# Reading a Pirin minibinder, one mutation at a time

The target is Pirin from *Fusobacterium necrophorum*; the chain used here may be one domain of it.

Target sequence: MKYQVEIKKEASKKFKKLDNSIKNILLSWIMKNLQNCSNPRAFGKALKGNLSDKWRYRVGDYRILVKIFTSNLNLSRLRSQDF

Starting binder, the first baseline: GPFSADEFEIFYRTFLNMPDFQAEAMYNFATRQFRKQKRPSKSARRVFAKIKRAYEKKMAKAGGKGKKAAKAKLSKEEEEQLKGSKRFMKQALQ

Folding the sequences together gives this model.
């Protein structure tokens, strides 16, 4: 079984505001590692607590947050890493 | 609207990571986007040439002879995966 990435509206708005070089890096990473993947939990980390259906991945200075369903990864948020 | 050079570059890097069975459909999509341009920029022409070369590599890796006849019909799972990749690219670039 392969997972399909769906970019949710709030995350899509964030992607549209990104510089194209950053957008390129993030979208290429998602296509390589998440779109059509067999196991989205093979890497990244579960969010804190018992939210096992919520997963995060670090890509450069950004974090990609998804909610995992039976066959979909709902990319709900894109966050820059604050220092 | 027609793709910018930057959008073709994003497509190119994403295309490199797509499964080979999707290559023809996604290359046809990129070709249609390129042909929509009245006067493509030098950068857009250069990036589209990279996409074409990547497509040719994927087709050569597939063996070339006889493979077109063998791929007359995608499986249900392959059709769903192709549909998902098309939706992802539309969400990413539109």
């Amino acid at each position: 079984m392969k997972y399909q990435v769906e970019i949710k509206k709030e995350a899509s708005k964030k992607f549209k505001k990104l510089d194209n070089s950053i957008k390129n890096i993030l979208l290429s990473w998602i296509m390589k590692n998440l779109q059509n993947c067999s196991n989205p939990r093979a890497f990244g980390k579960a969010l804190k607590g018992n939210l096992s259906d919520k997963w995060r991945y670090r890509v450069g200075d950004y974090r990609i947050l998804v909610k995992i369903f039976t066959s979909n990864l709902n990319l709900s948020r894109l966050r820059s890493q604050d220092f | 609207g027609p793709f910018s050079a930057d959008e073709f570059e994003i497509f190119y890097r994403t295309f490199l990571n797509m499964p080979d069975f999707q290559a023809e459909a996604m290359y046809n999509f990129a070709t249609r986007q390129f042909r929509k341009q009245k006067r493509p920029s030098k950068s857009a022409r250069r990036v589209f040439a990279k996409i074409k070369r990547a497509y040719e590599k994927k087709m050569a890796k597939a063996g070339g002879k006889g493979k077109k006849a063998a791929k007359a019909k995608l499986s249900k799972e392959e059709e769903e995966q192709l549909k998902g990749s098309k939706r992802f690219m539309k969400q990413a670039l539109q």

Every structure and binding outcome below is computed, not measured, and should be read as a model's prediction rather than an experimental finding.

1. Assess whether the E24A + A92L variant is likely to gain or lose affinity for the target. Prediction: likely to lose affinity, by a large margin. The baseline stays as it is. Binder E24, in helix 2, has no steady target contact, while A92, in helix 4, packs on the target's L27. With both mutations in place, the model no longer settles on a reliable docked arrangement. The contacts don't explain why, and the two mutations can't be separated.

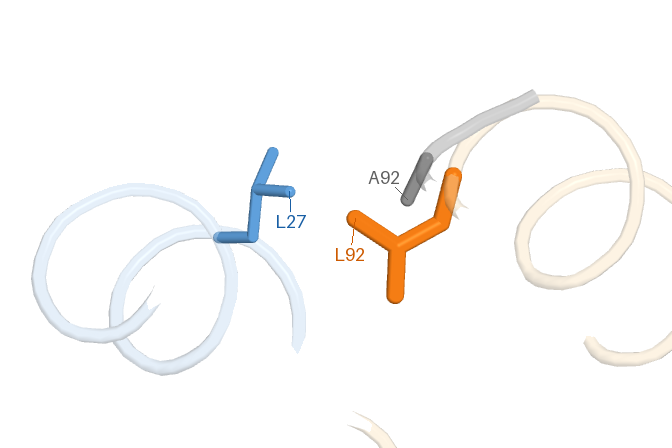
Close-up of A92L, with the old side chain in gray, the new one in orange and the target's L27 in blue. These views use one predicted model apiece and draw its polar contacts as dashes; the text counts only contacts that most of the models share.

2. Classify the R13Q + R87M variant as affinity-enhancing, affinity-reducing or neutral toward the target. Prediction: affinity-reducing, plainly though not drastically, so the baseline is kept. In helix 1, Q13 still packs on the target's N24, as R13 did. In helix 4, neither R87 nor M87 makes a steady contact. Nearby, binder Q91 picks up target E6 while binder F88 loses target L27. That lost nonpolar contact may contribute, but the contacts don't fully account for the drop.

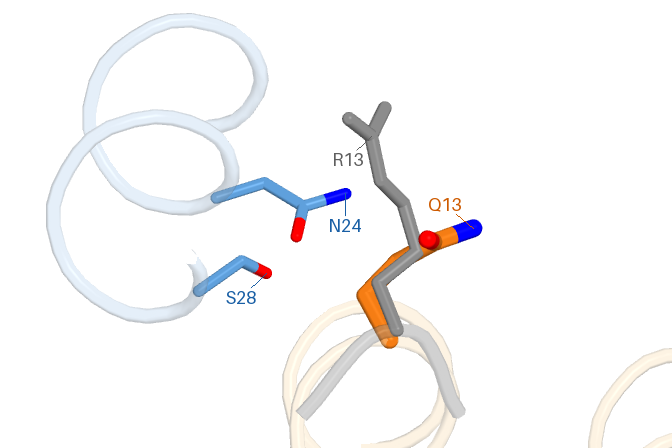
Close-up of R13Q, with the target's N24 and S28.

3. Explain whether the R13M + A92L variant gains or loses affinity for the target compared with the baseline. Prediction: it gains affinity, by a large margin, and both mutations carry forward. M13 packs on the target's N20, K23 and N24, where R13 reached only N24. L92 packs on I7, F15 and L27 instead of L27 alone, and its backbone hydrogen-bonds to S12. Binder D6 loses its contacts with N20. The likely reason is that two larger nonpolar surfaces now face the target, though the credit is shared. A92L also appeared in the first variant, so its effect seems to depend on its company.

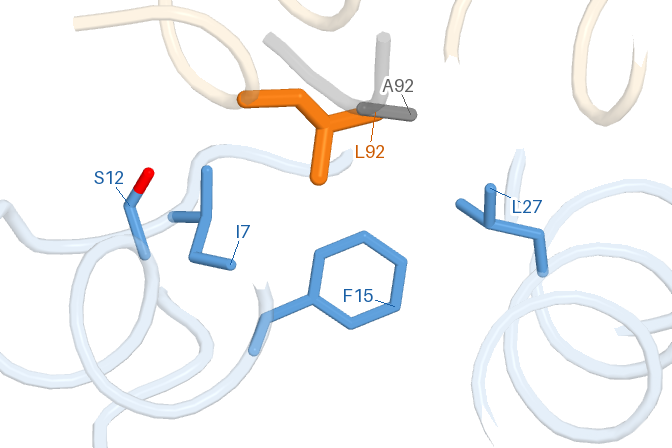
Close-up of A92L, with the target's I7, S12, F15 and L27.

4. Could N17W + M18R boost the binder's affinity for the target? Prediction: no, it likely reduces binding, and severely. The baseline stands. At the end of helix 1, N17 hydrogen-bonds to the target's S28 and packs on S28 and M31; M18, in the loop that follows, only grazes M31. The variant has no dependable docked pose. Tryptophan is far bulkier than asparagine and may not fit here, but M18R could also be at fault.

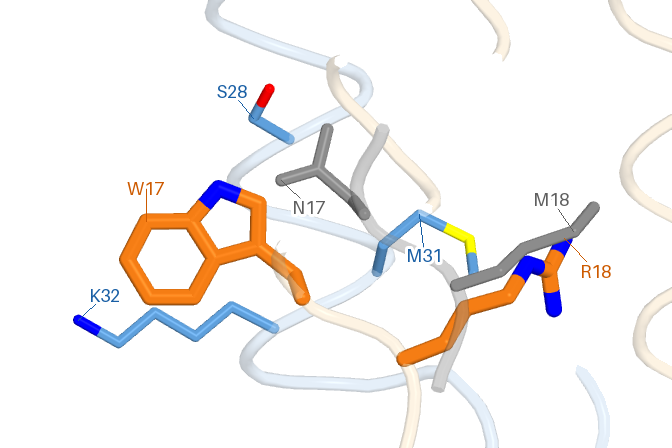
Close-up of N17W and M18R, with the target's S28, M31 and K32.

5. I hope you don't mind my asking, but does I10M + Q81N reduce how well the binder holds onto the target? Prediction: no, the hold is essentially unaffected, and the baseline is left alone. In helix 1, I10 packs on the target's K16, and M10 covers K16 and K23. In helix 4, N81 keeps the packing of Q81 on N36. Binder M18 gains M31 while F88 loses L27. A plausible reason for the level result is that each swap preserves the character of the side chain: nonpolar for nonpolar, amide for amide.

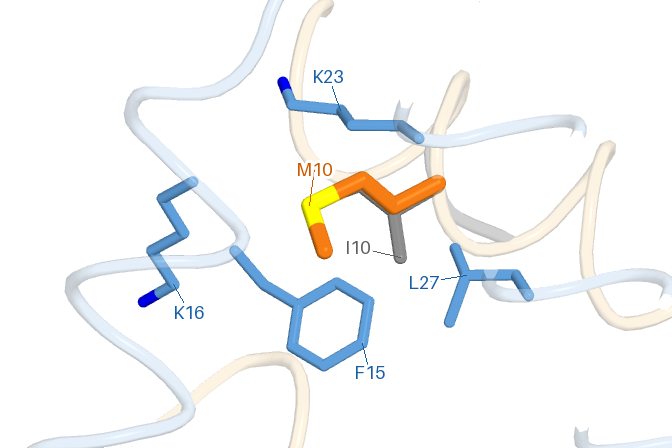
Close-up of I10M, with the target's F15, K16, K23 and L27.

6. Assess whether the G84W + L92M variant is likely to gain or lose affinity for the target. Prediction: likely to lose affinity, by a large margin; neither mutation is kept. Both positions are in helix 4. W84 looks productive on its own, with a side-chain hydrogen bond to the backbone of the target's V5 and packing on V5, M31 and Q35. M92 still packs on I7, F15 and L27 but loses the backbone hydrogen bond to S12. The whole pose shifts, and M13 lets go of N20 and K23. The bulk of tryptophan in place of glycine may be what displaces the binder.

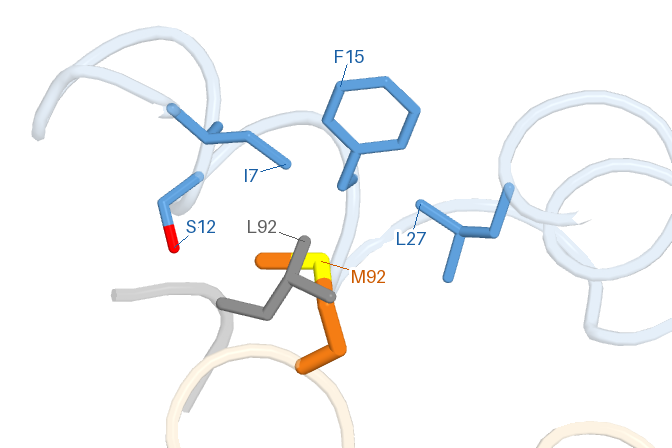
Close-up of L92M, with the target's I7, S12, F15 and L27.

7. Classify the T14V + S85N variant as affinity-enhancing, affinity-reducing or neutral toward the target. Prediction: affinity-enhancing, by a clear step, and both mutations join the baseline. In helix 1, V14 packs on the target's L27 as well as M31, where T14 touched only M31. In helix 4, S85 merely brushes Q4 and Q35, whereas N85 hydrogen-bonds to Q35. Binder Q91 also gains a hydrogen bond to E6. Valine's nonpolar side chain probably suits L27 and M31 better than threonine's hydroxyl, though the two mutations are not tested apart.

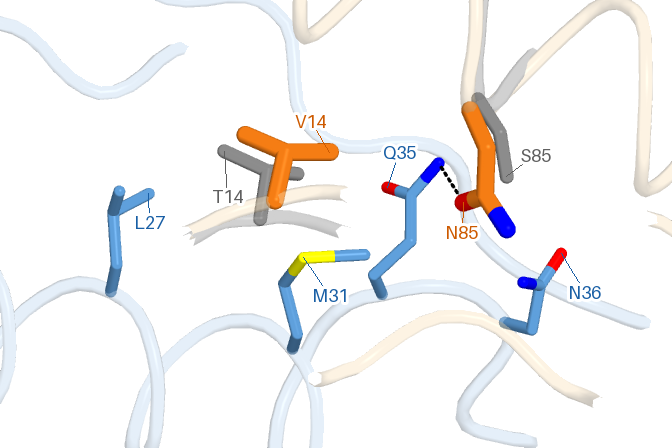
Close-up of T14V and S85N, with the target's L27, M31, Q35 and N36.

8. Explain whether the N85T + Q91N variant gains or loses affinity for the target compared with the baseline. Prediction: it loses affinity, plainly, and the baseline is unchanged. T85 only skims the target's Q35, without the hydrogen bond N85 made. N91 keeps its side-chain hydrogen bond to the backbone of I7 but loses the ones to E6 and S12. Binder R87 also drops its salt bridge with E6. Both new side chains are shorter, which may leave these polar partners out of reach.

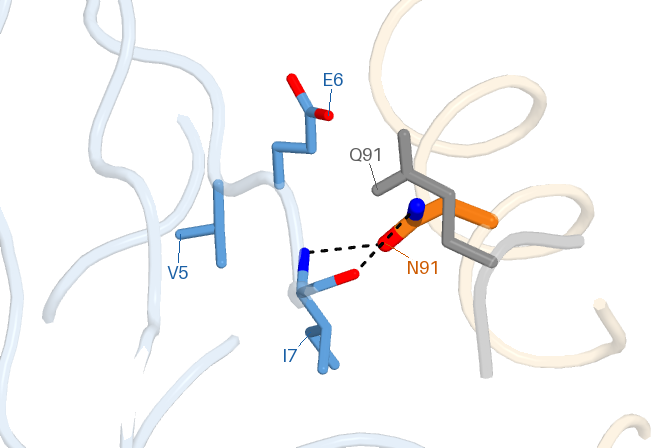
Close-up of Q91N, with the target's V5, E6 and I7.

9. Could I10L + Q91R strengthen the binder's grip on the target? Prediction: no, it likely reduces binding, to a plain degree, so the baseline stays. L10 packs on the target's K23 rather than on F15, as I10 did. R91 forms a salt bridge with E6 and keeps its backbone hydrogen bond to S12, but loses the side-chain bond to the backbone of I7. The new charge pairing apparently doesn't make up for what is lost, though which mutation costs more is unclear.

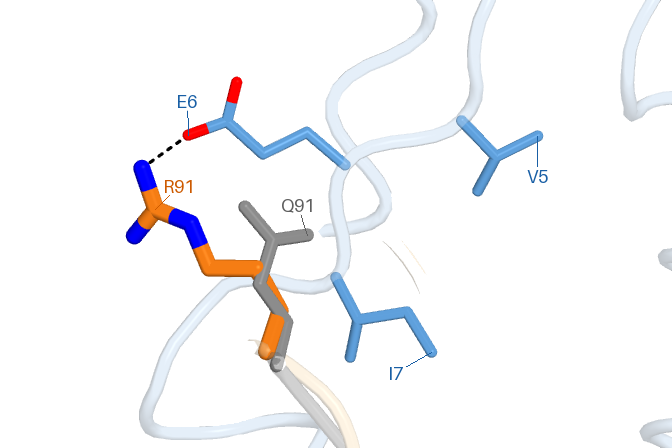
Close-up of Q91R, with the target's V5, E6 and I7.

10. Does F29W + N85Q, if the question is fair, reduce how well the binder holds onto the target? Prediction: no, the hold becomes clearly firmer, and both mutations carry forward. F29, in helix 2, makes no steady target contact, and neither does W29. Q85 keeps the hydrogen bond to the target's Q35 and adds packing on M31, plausibly because it is longer than asparagine. Elsewhere the changes are mixed: F88 trades I30 for E6, and Q91 loses its hydrogen bond to E6. Either mutation could be behind the gain.

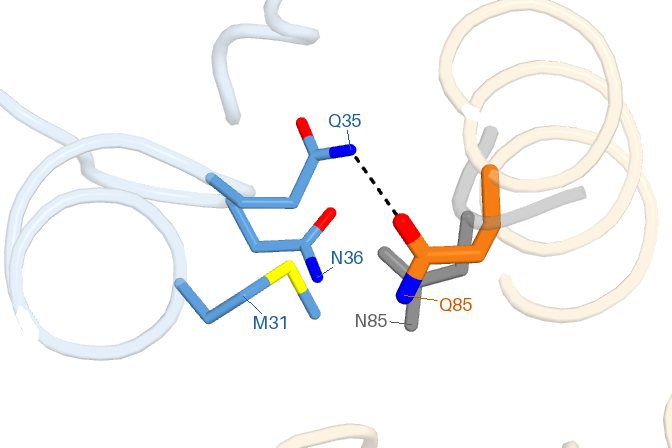
Close-up of N85Q, with the target's M31, Q35 and N36.

11. Assess whether the N17G + Q94N variant is likely to gain or lose affinity for the target. Prediction: likely neither; affinity probably holds, and the baseline is retained. G17 gives up the hydrogen bond and packing on the target's S28 and only just meets M31. In the loop at the binder's end, N94 keeps its backbone hydrogen bond to K16 but no longer packs on K9. Contacts are lost without a predicted penalty, which the contacts themselves don't explain. N17 may matter less than it appears to.

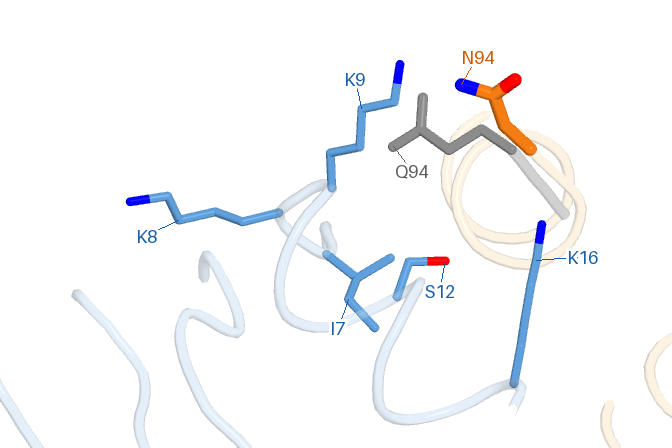
Close-up of Q94N, with the target's I7, K8, K9, S12 and K16.

12. Classify the N28R + Q85N variant as affinity-enhancing, affinity-reducing or neutral toward the target. Prediction: neutral, with no change of baseline. Residue 28, in helix 2, has no steady target contact as asparagine or arginine. N85 keeps the hydrogen bond to the target's Q35 but loses M31. In return, G84's backbone bonds to Q35 again and F88 regains I30 while losing E6. The shared amide group is a likely reason that either side chain serves at position 85.

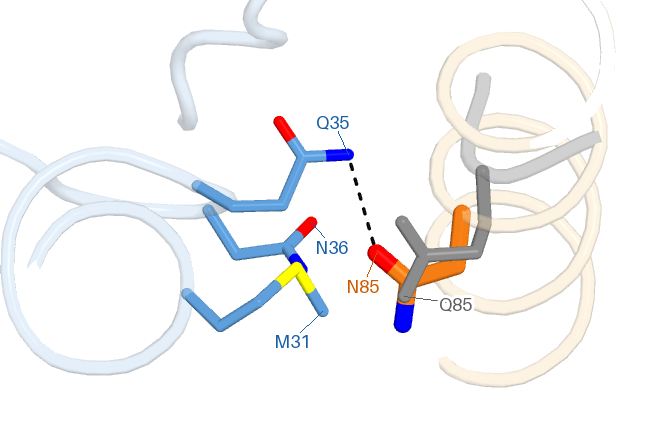
Close-up of Q85N, with the target's M31, Q35 and N36.

13. Explain whether the V14P + N17Q variant gains or loses affinity for the target compared with the baseline. Prediction: it loses affinity, by a large margin, and the baseline holds its place. V14 packs on the target's L27 and M31, and N17 bonds to S28; in the variant, no trustworthy pose remains to replace these contacts. Proline tends to disrupt helices, and position 14 lies within helix 1, so it is the likelier culprit, though N17Q is not cleared.

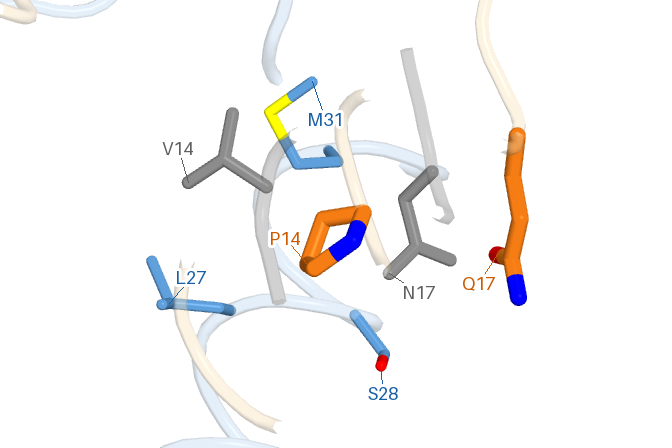
Close-up of V14P and N17Q, laid onto the earlier design's pose, with the target's L27, S28 and M31.

14. Could M13N + V14F boost binding to the target? Prediction: no, it likely reduces binding, and heavily. The baseline remains. M13 packs on the target's N20, K23, N24 and L27, beside V14 on L27 and M31. The variant yields no pose the model can stand behind. Asparagine is shorter and polar, so it probably can't replace methionine's nonpolar reach; the larger phenylalanine may add trouble of its own.

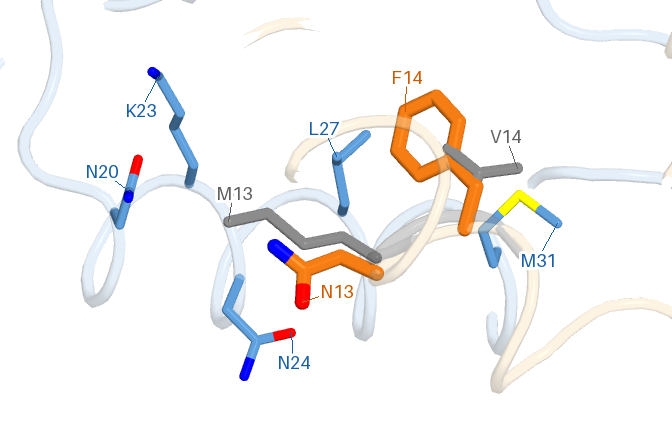
Close-up of M13N and V14F, laid onto the earlier design's pose, with the target's N20, K23, N24, L27 and M31.

15. Might M18F + F88Y reduce how well the binder holds onto the target? Prediction: yes, the hold is greatly reduced, and the baseline is kept. M18 barely meets the target's M31, but F88, in helix 4, packs on V5, E6, I7 and L27. The variant's placement is too uncertain to read new contacts from. Tyrosine brings a polar hydroxyl to a largely nonpolar site, which may be the problem, although M18F changes at the same time.

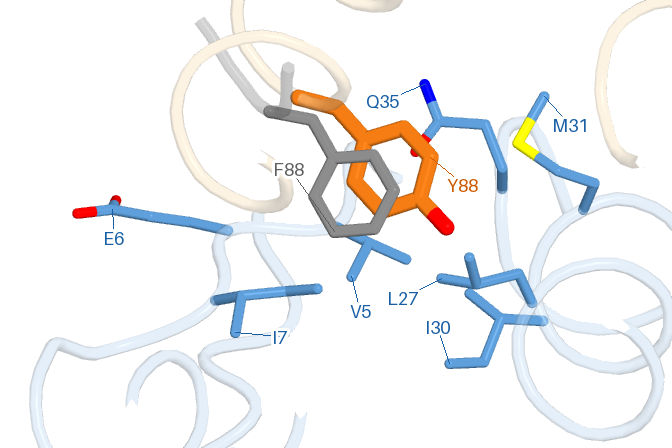
Close-up of F88Y, with the target's V5, E6, I7, L27, I30, M31 and Q35.

16. Assess whether the M13L + Q91E variant is likely to gain or lose affinity for the target. Prediction: likely to lose affinity, by a large margin, leaving the baseline as before. L13 keeps the target's K23, N24 and L27 but loses N20. E91 retains the hydrogen bonds Q91 made, yet it places a negative charge close to E6, also negative. That repulsion is a probable cause, with M13L a possible contributor. Q85 also loses its hydrogen bond to Q35.

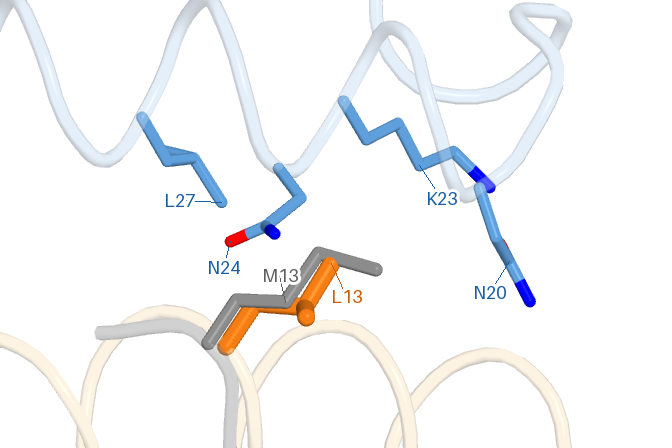
Close-up of M13L, with the target's N20, K23, N24 and L27.

17. Classify the Q81N + F88Y variant as affinity-enhancing, affinity-reducing or neutral toward the target. Prediction: affinity-reducing, strongly so; the baseline is untouched. Q81 packs on the target's N36 and F88 on V5, E6, I7 and L27, but the variant has no reliable pose. Q81N was tolerated alongside I10M, so suspicion falls on F88Y, whose added hydroxyl may again sit poorly among nonpolar neighbors.

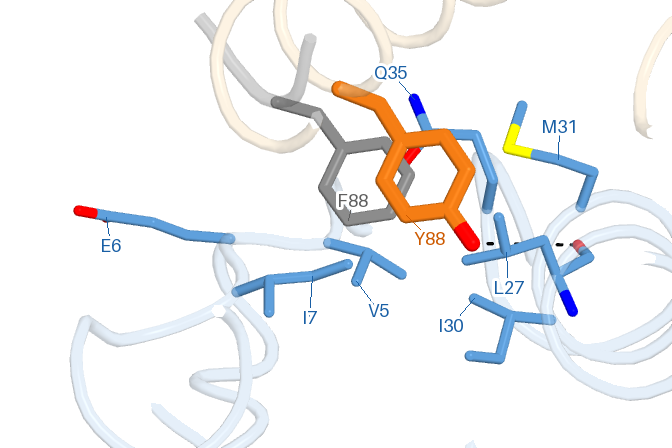
Close-up of F88Y, here paired with Q81N, with the target's V5, E6, I7, L27, I30, M31 and Q35.

18. Explain whether the M13A + Q81K variant gains or loses affinity for the target compared with the baseline. Prediction: it loses affinity, by a large margin, and is not adopted. A13 still packs on the target's N24 and L27 but no longer on N20 or K23. K81 keeps N36. Around them, I10 loses F15, V14 loses L27 and F88 loses E6. Alanine is probably too small to fill methionine's place, though Q81K can't be ruled out.

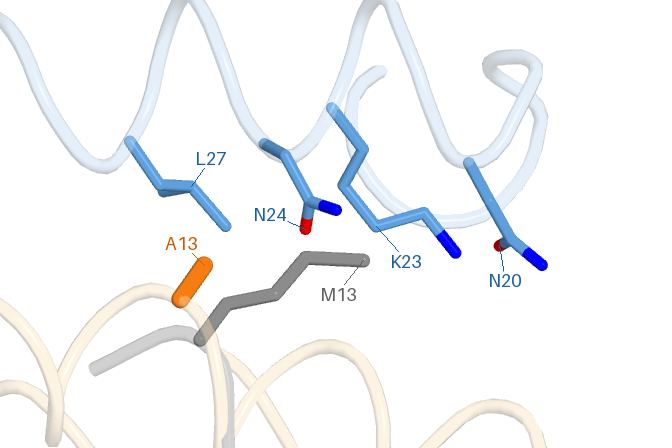
Close-up of M13A, with the target's N20, K23, N24 and L27.

The best design overall is therefore the baseline set by F29W + N85Q. Relative to the start it carries R13M, T14V, F29W, S85Q and A92L, and its predicted affinity is far better.

Final design: GPFSADEFEIFYMVFLNMPDFQAEAMYNWATRQFRKQKRPSKSARRVFAKIKRAYEKKMAKAGGKGKKAAKAKLSKEEEEQLKGQKRFMKQLLQ

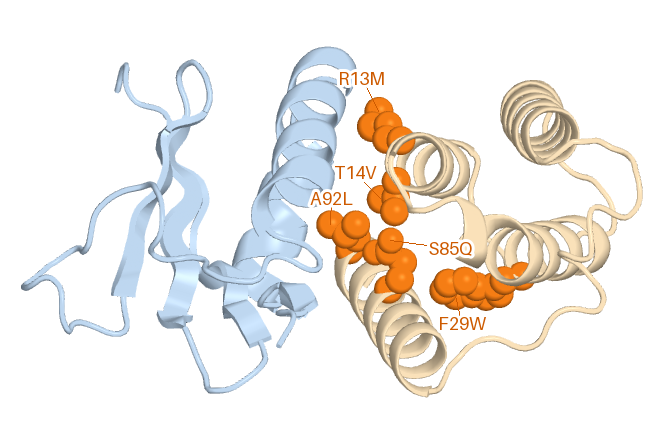
The whole final complex, with the target in pale blue, the binder in pale orange and the side chains that differ from the start as orange spheres.

What does this target want from a binder? The predictions favor a nonpolar core with a polar rim. Helix 1 supplies M13 and V14, and helix 4 supplies F88 and L92; together they cover the target's I7, F15, L27 and M31. Position 13 favors a long nonpolar side chain: asparagine, leucine and alanine all fare far worse, though always with a second mutation. Position 14 favors valine over proline or phenylalanine, with the same caveat. F88 is best left without a hydroxyl, and L92 looks good beside M13.

Around that core, position 85 wants an amide, asparagine or glutamine, to bond with the target's Q35. Q91 is worth keeping, since asparagine, arginine and glutamate all come with losses, and an acid there faces the target's E6. Position 17 seems to tolerate glycine, but tryptophan and glutamine both appear in failed pairs. Position 81 accepts asparagine in one pairing. The predictions also advise against bulk at G84 and proline within helix 1. F29W comes with a gain but touches nothing steadily, so its role remains open.